Recognition of a bacterial methyltransferase domain-containing protein by a nanobody

Target, a bacterial methyltransferase domain-containing protein or one domain of it: MEDKYRTFAYDYDEFGEINEYLGAEKVFFENLFSEFGIQNVLDCACGTGQHLYMLSEMGLDVAGSDYSEAMLEMAEKNLAARGKELPLQQCDFRYLEKVYTEKFDAVVCLTTALPHLHSETDLITALKSMKARLSDKGMLILTQGTTHYNLSLPAIEVVVNREDFSRVFVKEQDDQFQTIHVLDLYHSTKRMESNQYDIVYKIILDEEYRSLLTNAGFNQIQIYGDYDRSPYDQKSKRLVVVAR

Starting binder, a nanobody (VHH) of 125 residues: EVQLVESGGGVVQPGGSLRLSCAASGFTFGDYNMSWVRQAPGKGPEWVSSISADGDTTLYADSVKGRFTISRDNSKNTLYLQMNSLRPEDTALYYCARDRLYKIRGELRHYFRHSSQGTLVTVSS

Predicted starting complex, target first:
């Protein structure tokens, strides 16, 4: 991960929308983690700390890591503004053992983080790394926006449209990859400029996840289409994996 | 409920030895990194030593290297600190804690969780 995420990390939309944005997601984690007695959680692609804050508010023991130092700098600031100081450190989630000797009841890798890896070898390495950090009865949770439904949507999507800022996705894809050209438009009376960067995701859907997770040693794999635990299908807007 | 109960403090002469113990309950002890922390009268907390969950990695503050040895017995859910060659400046309240050692921007930091009440070590002639 290079400097392209430094600008993304300083976007002004963090934390201010946590409760509204994460409402159904929060309930999903509360119910799931209560059911399995989860107390100790690693967010191994924590970004700017949105989920770390949510999880810490549940009374869980929470740690965060991310490949990007810029993301961690923003996460530290965002958490501090909310009165939280949580352990954050740089780590490539293919090699969690380089920084973590303890184990976790759950490891989470959320919001389309895993598909940044493009080869099957890297994906299996990452999943094995995550499994190795789980306690004996621990679980891995993966979430992403890439779904059969979302891949069928129009190539141009206005994802943010505010008075002084707009974010537009221009998407192209083949059978293996989706490239998202992100166009950030600053259009206030004081700032008229644009910024563009690209995100390339490996297209990984339910069948691919079952194969990858089995290969990584997971025996119980549930794939939901939403935070209500409905089964994943062709109309699902989310892909939520719980692997054990 | 997470509980950490320490023992082994007392009064000892300079050059003497003590062994502190910390008994853990209410969590899977072998899954967590553990640390000893001390607080001298009138001073803030000072990290002393850490040990990884599996026991294979140990770290020591410069002030105690070569004199103190941290260890753990995961089968007995117990953390130990062997303190040798004690000095008056080692006088402090010693407590154990679950620790998450991490680096951010090259700085080593500790995130201590669920600490014990502490046991007093007094080194005096």
């Amino acid at each position: 991960m290079e400097d392209k995420y430094r600008t993304f990390a300083y976007d002004y939309d963090e934390f201010g929308e946590i409760n509204e944005y994460l409402g159904a997601e929060k309930v999903f984690f509360e119910n799931l983690f209560s059911e399995f007695g989860i107390q100790n959680v690693l967010d191994c692609a924590c970004g700017t700390g949105q989920h770390l804050y949510m999880l810490s508010e549940m009374g869980l023991d929470v740690a965060g890591s991310d490949y990007s130092e810029a993301m961690l700098e923003m996460a530290e600031k965002n958490l501090a503004a909310r009165g939280k100081e949580l352990p954050l450190q740089q780590c490539d989630f293919r090699y969690l053992e380089k920084v973590y000797t303890e184990k976790f009841d759950a490891v989470v890798c959320l919001t389309t983080a895993l598909p940044h890896l493009h080869s099957e070898t890297d994906l299996i390495t990452a999943l094995k790394s995550m499994k190795a950090r789980l306690s004996d009865k621990g679980m891995l949770i993966l979430t992403q926006g890439t779904t059969h439904y979302n891949l069928s949507l129009p190539a141009i999507e206005v994802v943010v449209n505010r008075e002084d800022f707009s974010r537009v996705f221009v998407k192209e894809q083949d059978d293996q990859f989706q490239t998202i050209h992100v166009l950030d438009l600053y259009h206030s009376t004081k700032r008229m400029e644009s910024n563009q960067y690209d995100i390339v995701y490996k297209i990984i859907l339910d069948e691919e996840y079952r194969s990858l997770l089995t290969n990584a040693g997971f025996n119980q794999i549930q794939i939901y289409g939403d935070y209500d635990r409905s089964p994943y299908d062709q109309k699902s807007k989310r892909l939520v994996v719980v692997a054990r | 409920e997470v509980q950490l109960v320490e023992s082994g403090g007392g009064v000892v002469q300079p050059g003497g030895s003590l062994r502190l113990s910390c008994a853990a309950s209410g969590f899977t002890f072998g899954d967590y990194n553990m640390s000893w922390v001390r607080q001298a009268p009138g001073k803030g907390p000072e990290w002393v030593s850490s040990i990884s969950a599996d026991g294979d990695t140990t770290l020591y503050a410069d002030s105690v290297k070569g004199r103190f040895t941290i260890s753990r017995d995961n089968s007995k859910n117990t953390l130990y600190l062997q303190m040798n060659s004690l000095r008056p400046e080692d006088t402090a309240l010693y407590y154990c804690a679950r620790d998450r050692l991490y680096k951010i921007r090259g700085e080593l930091r500790h995130y201590f969780r669920h600490s014990s009440q502490g046991t007093l070590v007094t080194v005096s002639s």

The site centres on target strand residues Asn40, Asp61, Ala63, Leu88 and Gln89. Target loops add Glu85, Pro87, Thr101, Glu102 and Lys103, and a helix supplies Glu76, so the surface mixes acidic groups with nonpolar patches. The nanobody meets it mainly through its third complementarity-determining region (CDR3), helped by CDR1 and CDR2. Numbering is sequential along each chain and follows no antibody scheme.

All structures and effects on binding described here come from computation rather than measurement. Each mutant is made from, and compared with, the best design so far, called the reference.

Mutant 1. Arg100→Met/Tyr102→Thr/Ile104→Val alters CDR3 of the starting binder. Arg100 hydrogen-bonds to target Asn40, rests against target Ala63 and Pro87, and forms a salt bridge with target Glu102. Tyr102 covers target Pro87, Leu88 and Gln89, while Ile104 touches target Glu76. Predicted binding is reduced. The mutant cannot be placed reliably on the target, so its new contacts are unknown. It gives up a charge, an aromatic ring and some aliphatic bulk, any of which could matter.

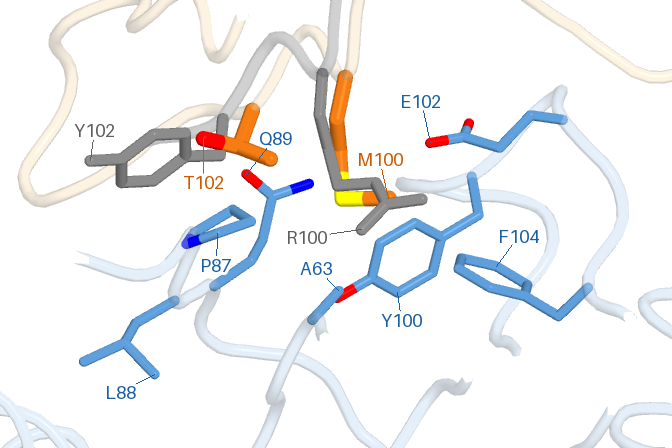
Binder Arg100→Met/Tyr102→Thr near target Ala63, Pro87, Leu88, Gln89 and Glu102, with old side chains gray, new ones orange and target residues blue. Here and below, any dashes link polar atoms that lie close in one sampled model; a bond that most other predictions lack is treated as absent in the text.

Mutant 2. Arg100→Trp changes only the binder residue that reaches across target Ala63 and Pro87 to Asn40 and Glu102. The mutation is predicted to be damaging. No dependable arrangement of the complex emerges, but a broad, rigid indole may fit poorly in a space occupied by a flexible chain.

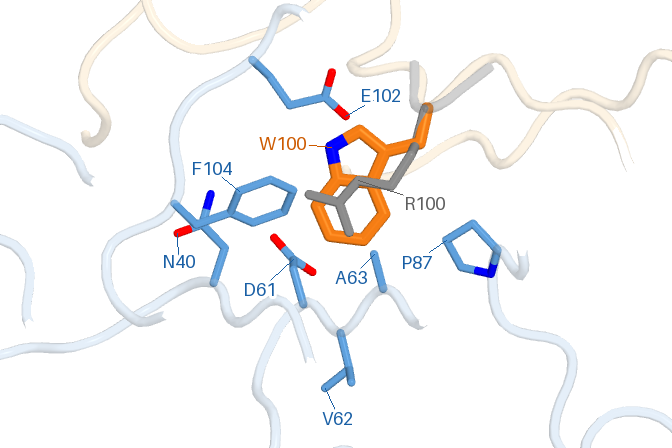
Binder Arg100→Trp with target Asn40, Asp61, Ala63, Pro87 and Glu102.

Mutant 3. Arg100→Lys keeps the binder's positive charge but substitutes an amine for the guanidinium group, in the residue that engages target Asn40 and Glu102. The result is a large predicted gain, and this mutant becomes the reference. Lysine retains the hydrogen bond, the salt bridge and the contact with target Ala63 and Pro87, and it also lies against target Asp61. Its slimmer end probably settles more easily among these residues than either guanidinium or indole.

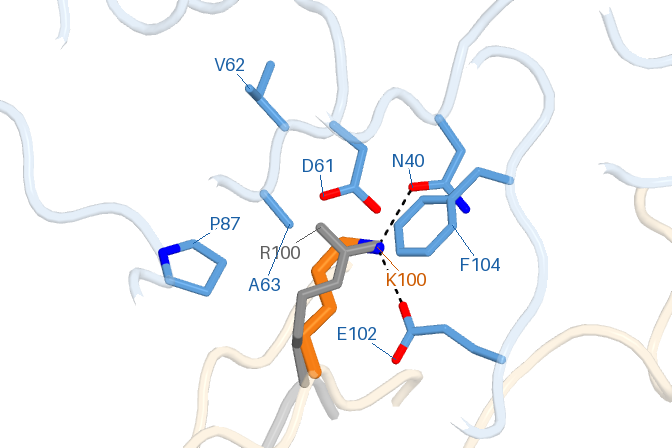
Binder Arg100→Lys with target Asn40, Asp61, Ala63, Pro87 and Glu102.

Mutant 4. Tyr32→Asp/Tyr102→Leu/Arg113→Lys is made in the binder that now carries Lys100. Tyr32 leans on target Asn40, Tyr102 spans target Pro87 to Gln89, and Arg113 lies against target Asp61 in a salt bridge. Predicted binding is greatly reduced, and the binder's position becomes uncertain. Removing two aromatic rings, bringing a carboxylate to an acidic surface and shortening a salt-bridge partner are all plausible costs that cannot be separated here.

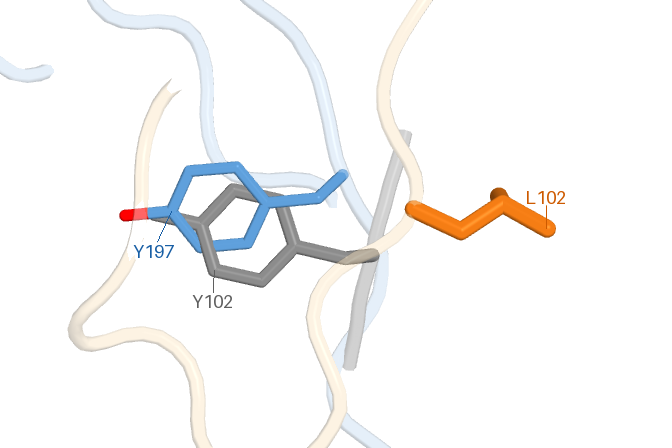
Binder Tyr102→Leu with target Tyr197, the reference superimposed on the mutant's modelled position.

Mutant 5. Tyr32→Trp/Asp99→Pro/Tyr102→Asp revisits the binder tyrosines that contact target Asn40 and the target's Pro87 to Gln89 segment, respectively. Asp99 only grazes target Glu102. A large predicted loss follows, with no trustworthy model of the interface. Proline may restrict the CDR3 backbone, and a small, charged aspartate seems a poor substitute for a ring on a partly nonpolar patch, but neither effect is isolated.

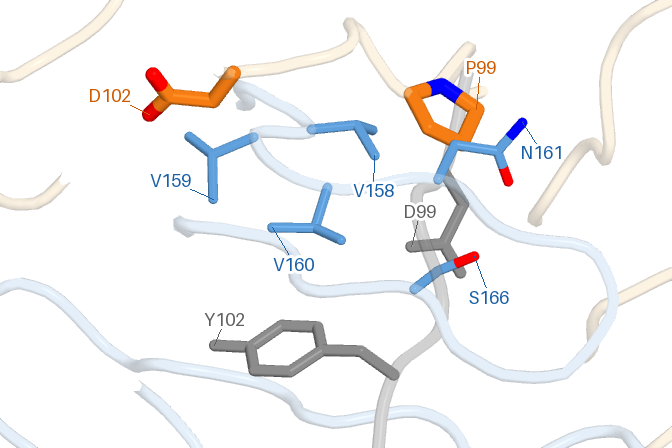
Binder Asp99→Pro/Tyr102→Asp with target Val158, Val159, Val160, Asn161 and Ser166, the reference overlaid on the mutant.

Mutant 6. Lys103→Thr/Ile104→Tyr/Tyr111→Phe falls further along CDR3. Binder Lys103 hydrogen-bonds through its backbone to target Gln89, Ile104 brushes target Glu76 and Leu88, and Tyr111 sits against target Leu86 and Pro87. The combination is predicted to be strongly damaging. Thr103 keeps the backbone bond, Tyr104 touches and hydrogen-bonds to target Glu76, and Phe111 meets target Glu85 and Pro87. Elsewhere, binder Arg109 loses its salt bridge to target Glu76. That loss, together with the removal of a positive charge, may outweigh the new hydrogen bond.

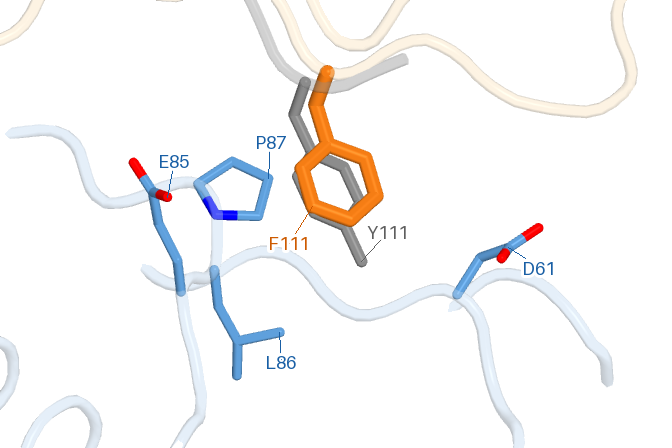
Binder Tyr111→Phe with target Asp61, Glu85, Leu86 and Pro87.

Mutant 7. Tyr102→Thr, on its own, replaces the binder ring lying over target Pro87, Leu88 and Gln89. Predicted binding is sharply reduced, and the modelled placement is too doubtful to assign contacts. Aromatic rings stack well against proline, and a short, branched threonine probably cannot cover the same surface. This mutation could also account for the predicted loss in mutant 1.

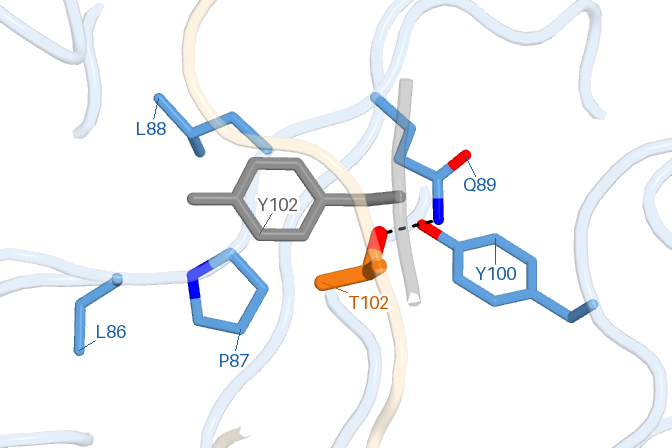
Binder Tyr102→Thr with target Leu86, Pro87, Leu88, Gln89 and Tyr100.

Mutant 8. Leu101→Asp puts a charge at a binder position that has only glancing contact with target Gln89. The predicted loss is large, and no reliable binding mode is found. So marginal a contact does not explain the result. The carboxylate may be repelled by the acidic site, or it may disturb the conformation of CDR3.

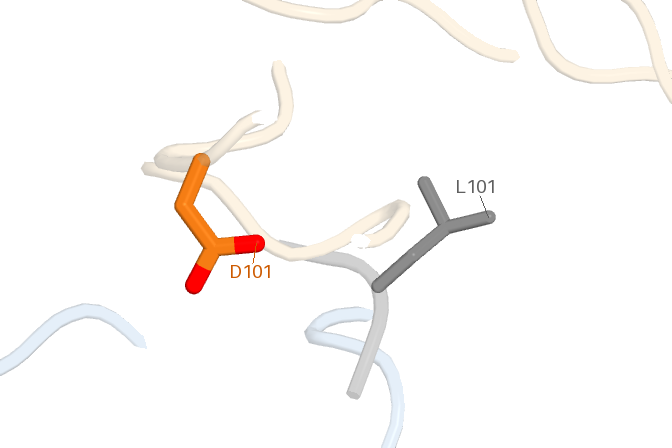
Binder Leu101→Asp, the reference overlaid on the mutant, with no target residue near enough to draw.

Mutant 9. Arg105→Asn exchanges a binder residue that is salt-bridged to target Glu76 for a shorter, neutral amide. This is predicted to be highly damaging, and the geometry of the complex is left unresolved. Asparagine cannot form the ion pair, but the cause could equally be the lower positive charge of the loop or a change in its shape.

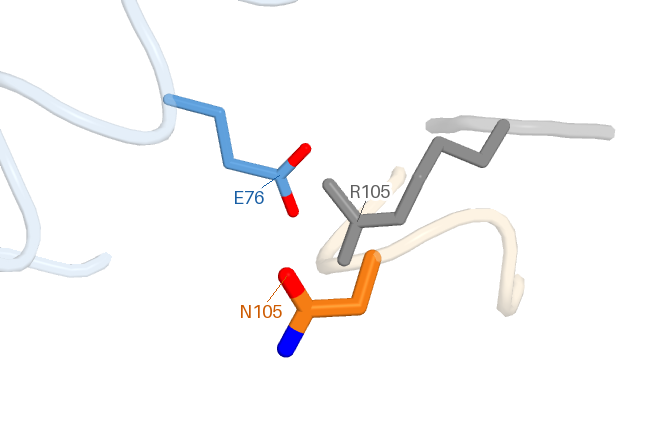
Binder Arg105→Asn with target Glu76, the reference superimposed on the mutant.

Mutant 10. Asp31→Gln/Asn33→Arg/Tyr102→Leu involves both CDR1 and CDR3. Binder Asp31 rests against target Lys103, and their backbones share a hydrogen bond. Asn33 hydrogen-bonds to target Thr101 and Glu102, and Tyr102 covers the patch at target Pro87. Predicted binding is much reduced, without a credible docked structure. Losing the ring is again a likely contributor, and arginine may be too long for the close polar contacts that asparagine makes.

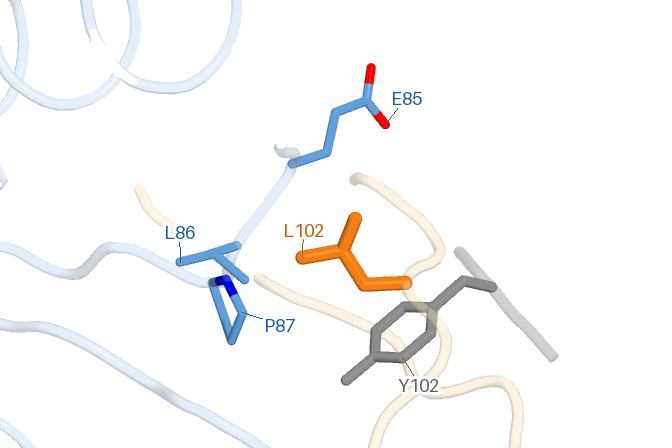
Binder Tyr102→Leu with target Glu85, Leu86 and Pro87, the reference overlaid on the mutant.

Mutant 11. Lys100→Met/Leu101→Tyr/Ile104→Val replaces the binder lysine that bonds to target Asn40 and Glu102 and lies on target Asp61, Ala63 and Pro87. Leu101 only skims target Gln89, as Ile104 does target Glu76 and Leu88. Predicted binding is improved, and all three mutations pass into the new reference. Met100 keeps the packing but neither polar bond, while Tyr101 and Val104 make faint contact with target Thr101 and Leu88, respectively. Binder Asn33 now also presses against target Glu102, and binder Arg105 loses its salt bridge to target Glu76. No single mutation can be credited, although a slender, flexible shape appears to matter more than charge at binder position 100. Met100 and Val104 also occur in mutant 1, which strengthens the case against Tyr102→Thr there.

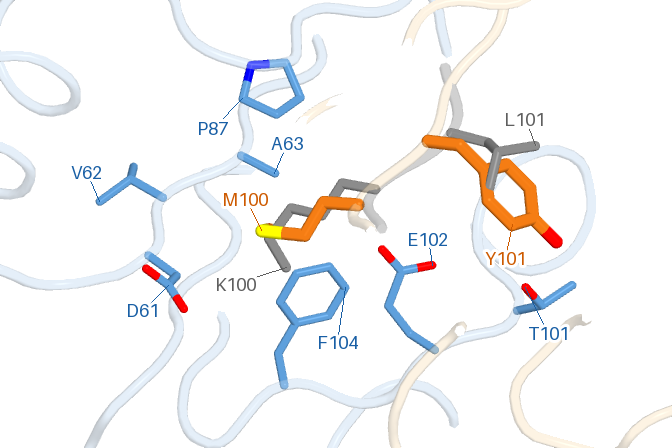
Binder Lys100→Met/Leu101→Tyr with target Asp61, Ala63, Pro87, Thr101 and Glu102.

Mutant 12. Asp31→Glu/Asn33→Arg/Tyr101→Phe is built on this new reference. Binder Asp31 pairs with the backbone of target Lys103, Asn33 hydrogen-bonds to target Thr101 and Glu102, and Tyr101 just reaches target Thr101. The outcome is a large predicted loss, and new contacts cannot be read with confidence. Longer side chains may push CDR1 away from the target loop, though a role for the missing tyrosine hydroxyl is not excluded.

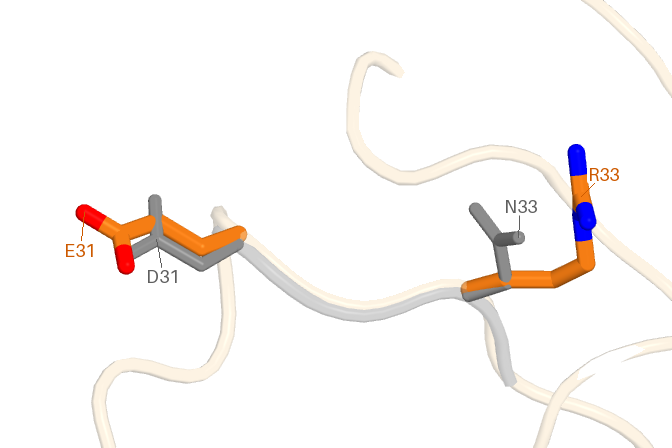
Binder Asp31→Glu/Asn33→Arg, the reference superimposed on the mutant, with no target residue within drawing range.

Mutant 13. Asp31→His/Tyr32→Ser/Tyr102→Gln changes the binder's partner for target Lys103, a tyrosine in slight contact with target Asn40 and Glu102, and the ring over target Pro87 to Gln89. The set is predicted to be severely damaging, and the nanobody has no well-defined position. Glutamine probably cannot replace the flat aromatic face, and the CDR1 mutations may add to the cost.

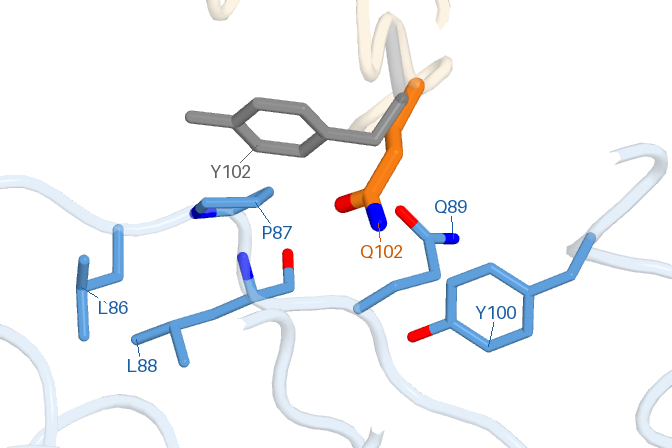
Binder Tyr102→Gln with target Leu86, Pro87, Leu88, Gln89 and Tyr100.

Mutant 14. Tyr101→Phe/Val104→Phe/Leu108→Pro alters binder residues at the margin of the interface. Tyr101 and Val104 lightly touch target Thr101 and Leu88, respectively, and Leu108 has no persistent partner on the target. Predicted binding is greatly reduced, with no convincing model of the complex. The old contacts do not account for this. Proline or the bulkier residue at position 104 may reshape CDR3 and displace its contacting residues.

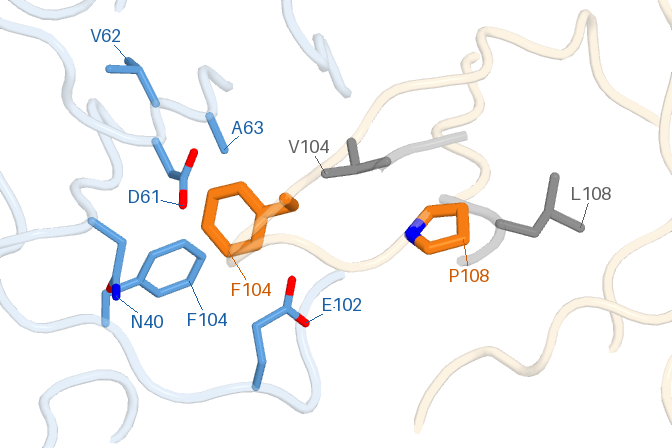
Binder Val104→Phe/Leu108→Pro with target Asn40, Asp61, Ala63, Glu102 and Phe104, the reference overlaid on the mutant.

Mutant 15. Asp31→Glu/Asn33→Tyr/Arg98→Asn replaces the two CDR1 residues that hold the target's Thr101 to Lys103 loop, along with a binder arginine salt-bridged to target Asp61. There is a large predicted loss, and the mode of binding is uncertain. Crowding at CDR1 and removal of the ion pair are both reasonable explanations.

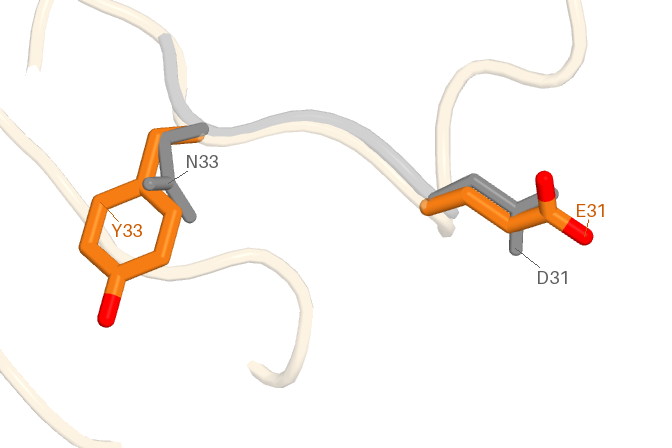
Binder Asp31→Glu/Asn33→Tyr, the reference superimposed on the mutant, with no target residue close enough to show.

The best design is mutant 11, which differs from the start by Arg100→Met/Leu101→Tyr/Ile104→Val. Its predicted binding is greatly improved over that of the starting nanobody, and its interface is modelled with confidence.

Final binder: EVQLVESGGGVVQPGGSLRLSCAASGFTFGDYNMSWVRQAPGKGPEWVSSISADGDTTLYADSVKGRFTISRDNSKNTLYLQMNSLRPEDTALYYCARDMYYKVRGELRHYFRHSSQGTLVTVSS

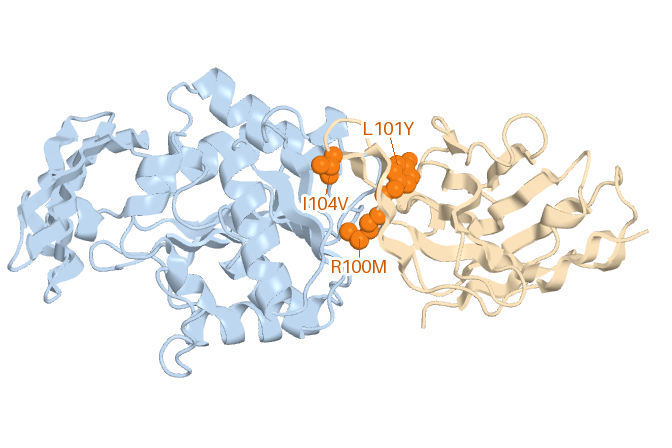
The whole final complex, target pale blue and binder pale orange, with the side chains of binder Met100, Tyr101 and Val104 as orange spheres.

The predictions favor a binder that covers the surface around target Pro87 and supplies polar partners nearby. Binder position 100 suits a slender, flexible side chain lying on target Asp61, Ala63 and Pro87: lysine, or methionine in the company of Tyr101 and Val104. Binder position 102 is best kept as tyrosine over target Pro87, Leu88 and Gln89. Every mutant lacking it shows a predicted loss, although only threonine is tested alone.

Around this core, binder Tyr111 adds another ring against target Pro87, Arg98 and Arg113 form salt bridges with target Asp61, and the backbone of binder Lys103 bonds to target Gln89. The compact polar binder residues Asp31, Asn33 and Ser52 meet the target's Thr101 to Lys103 loop. These contacts persist in the best model, though none is probed by a single mutation.

The predictions disfavor tryptophan at binder position 100, aspartate at 101 and asparagine in place of Arg105, even though that arginine's salt bridge is absent from the best design. On the weaker evidence of combined mutations, they also argue against larger side chains at binder positions 31 and 33, aromatic residues at 104, and proline at 99 or 108.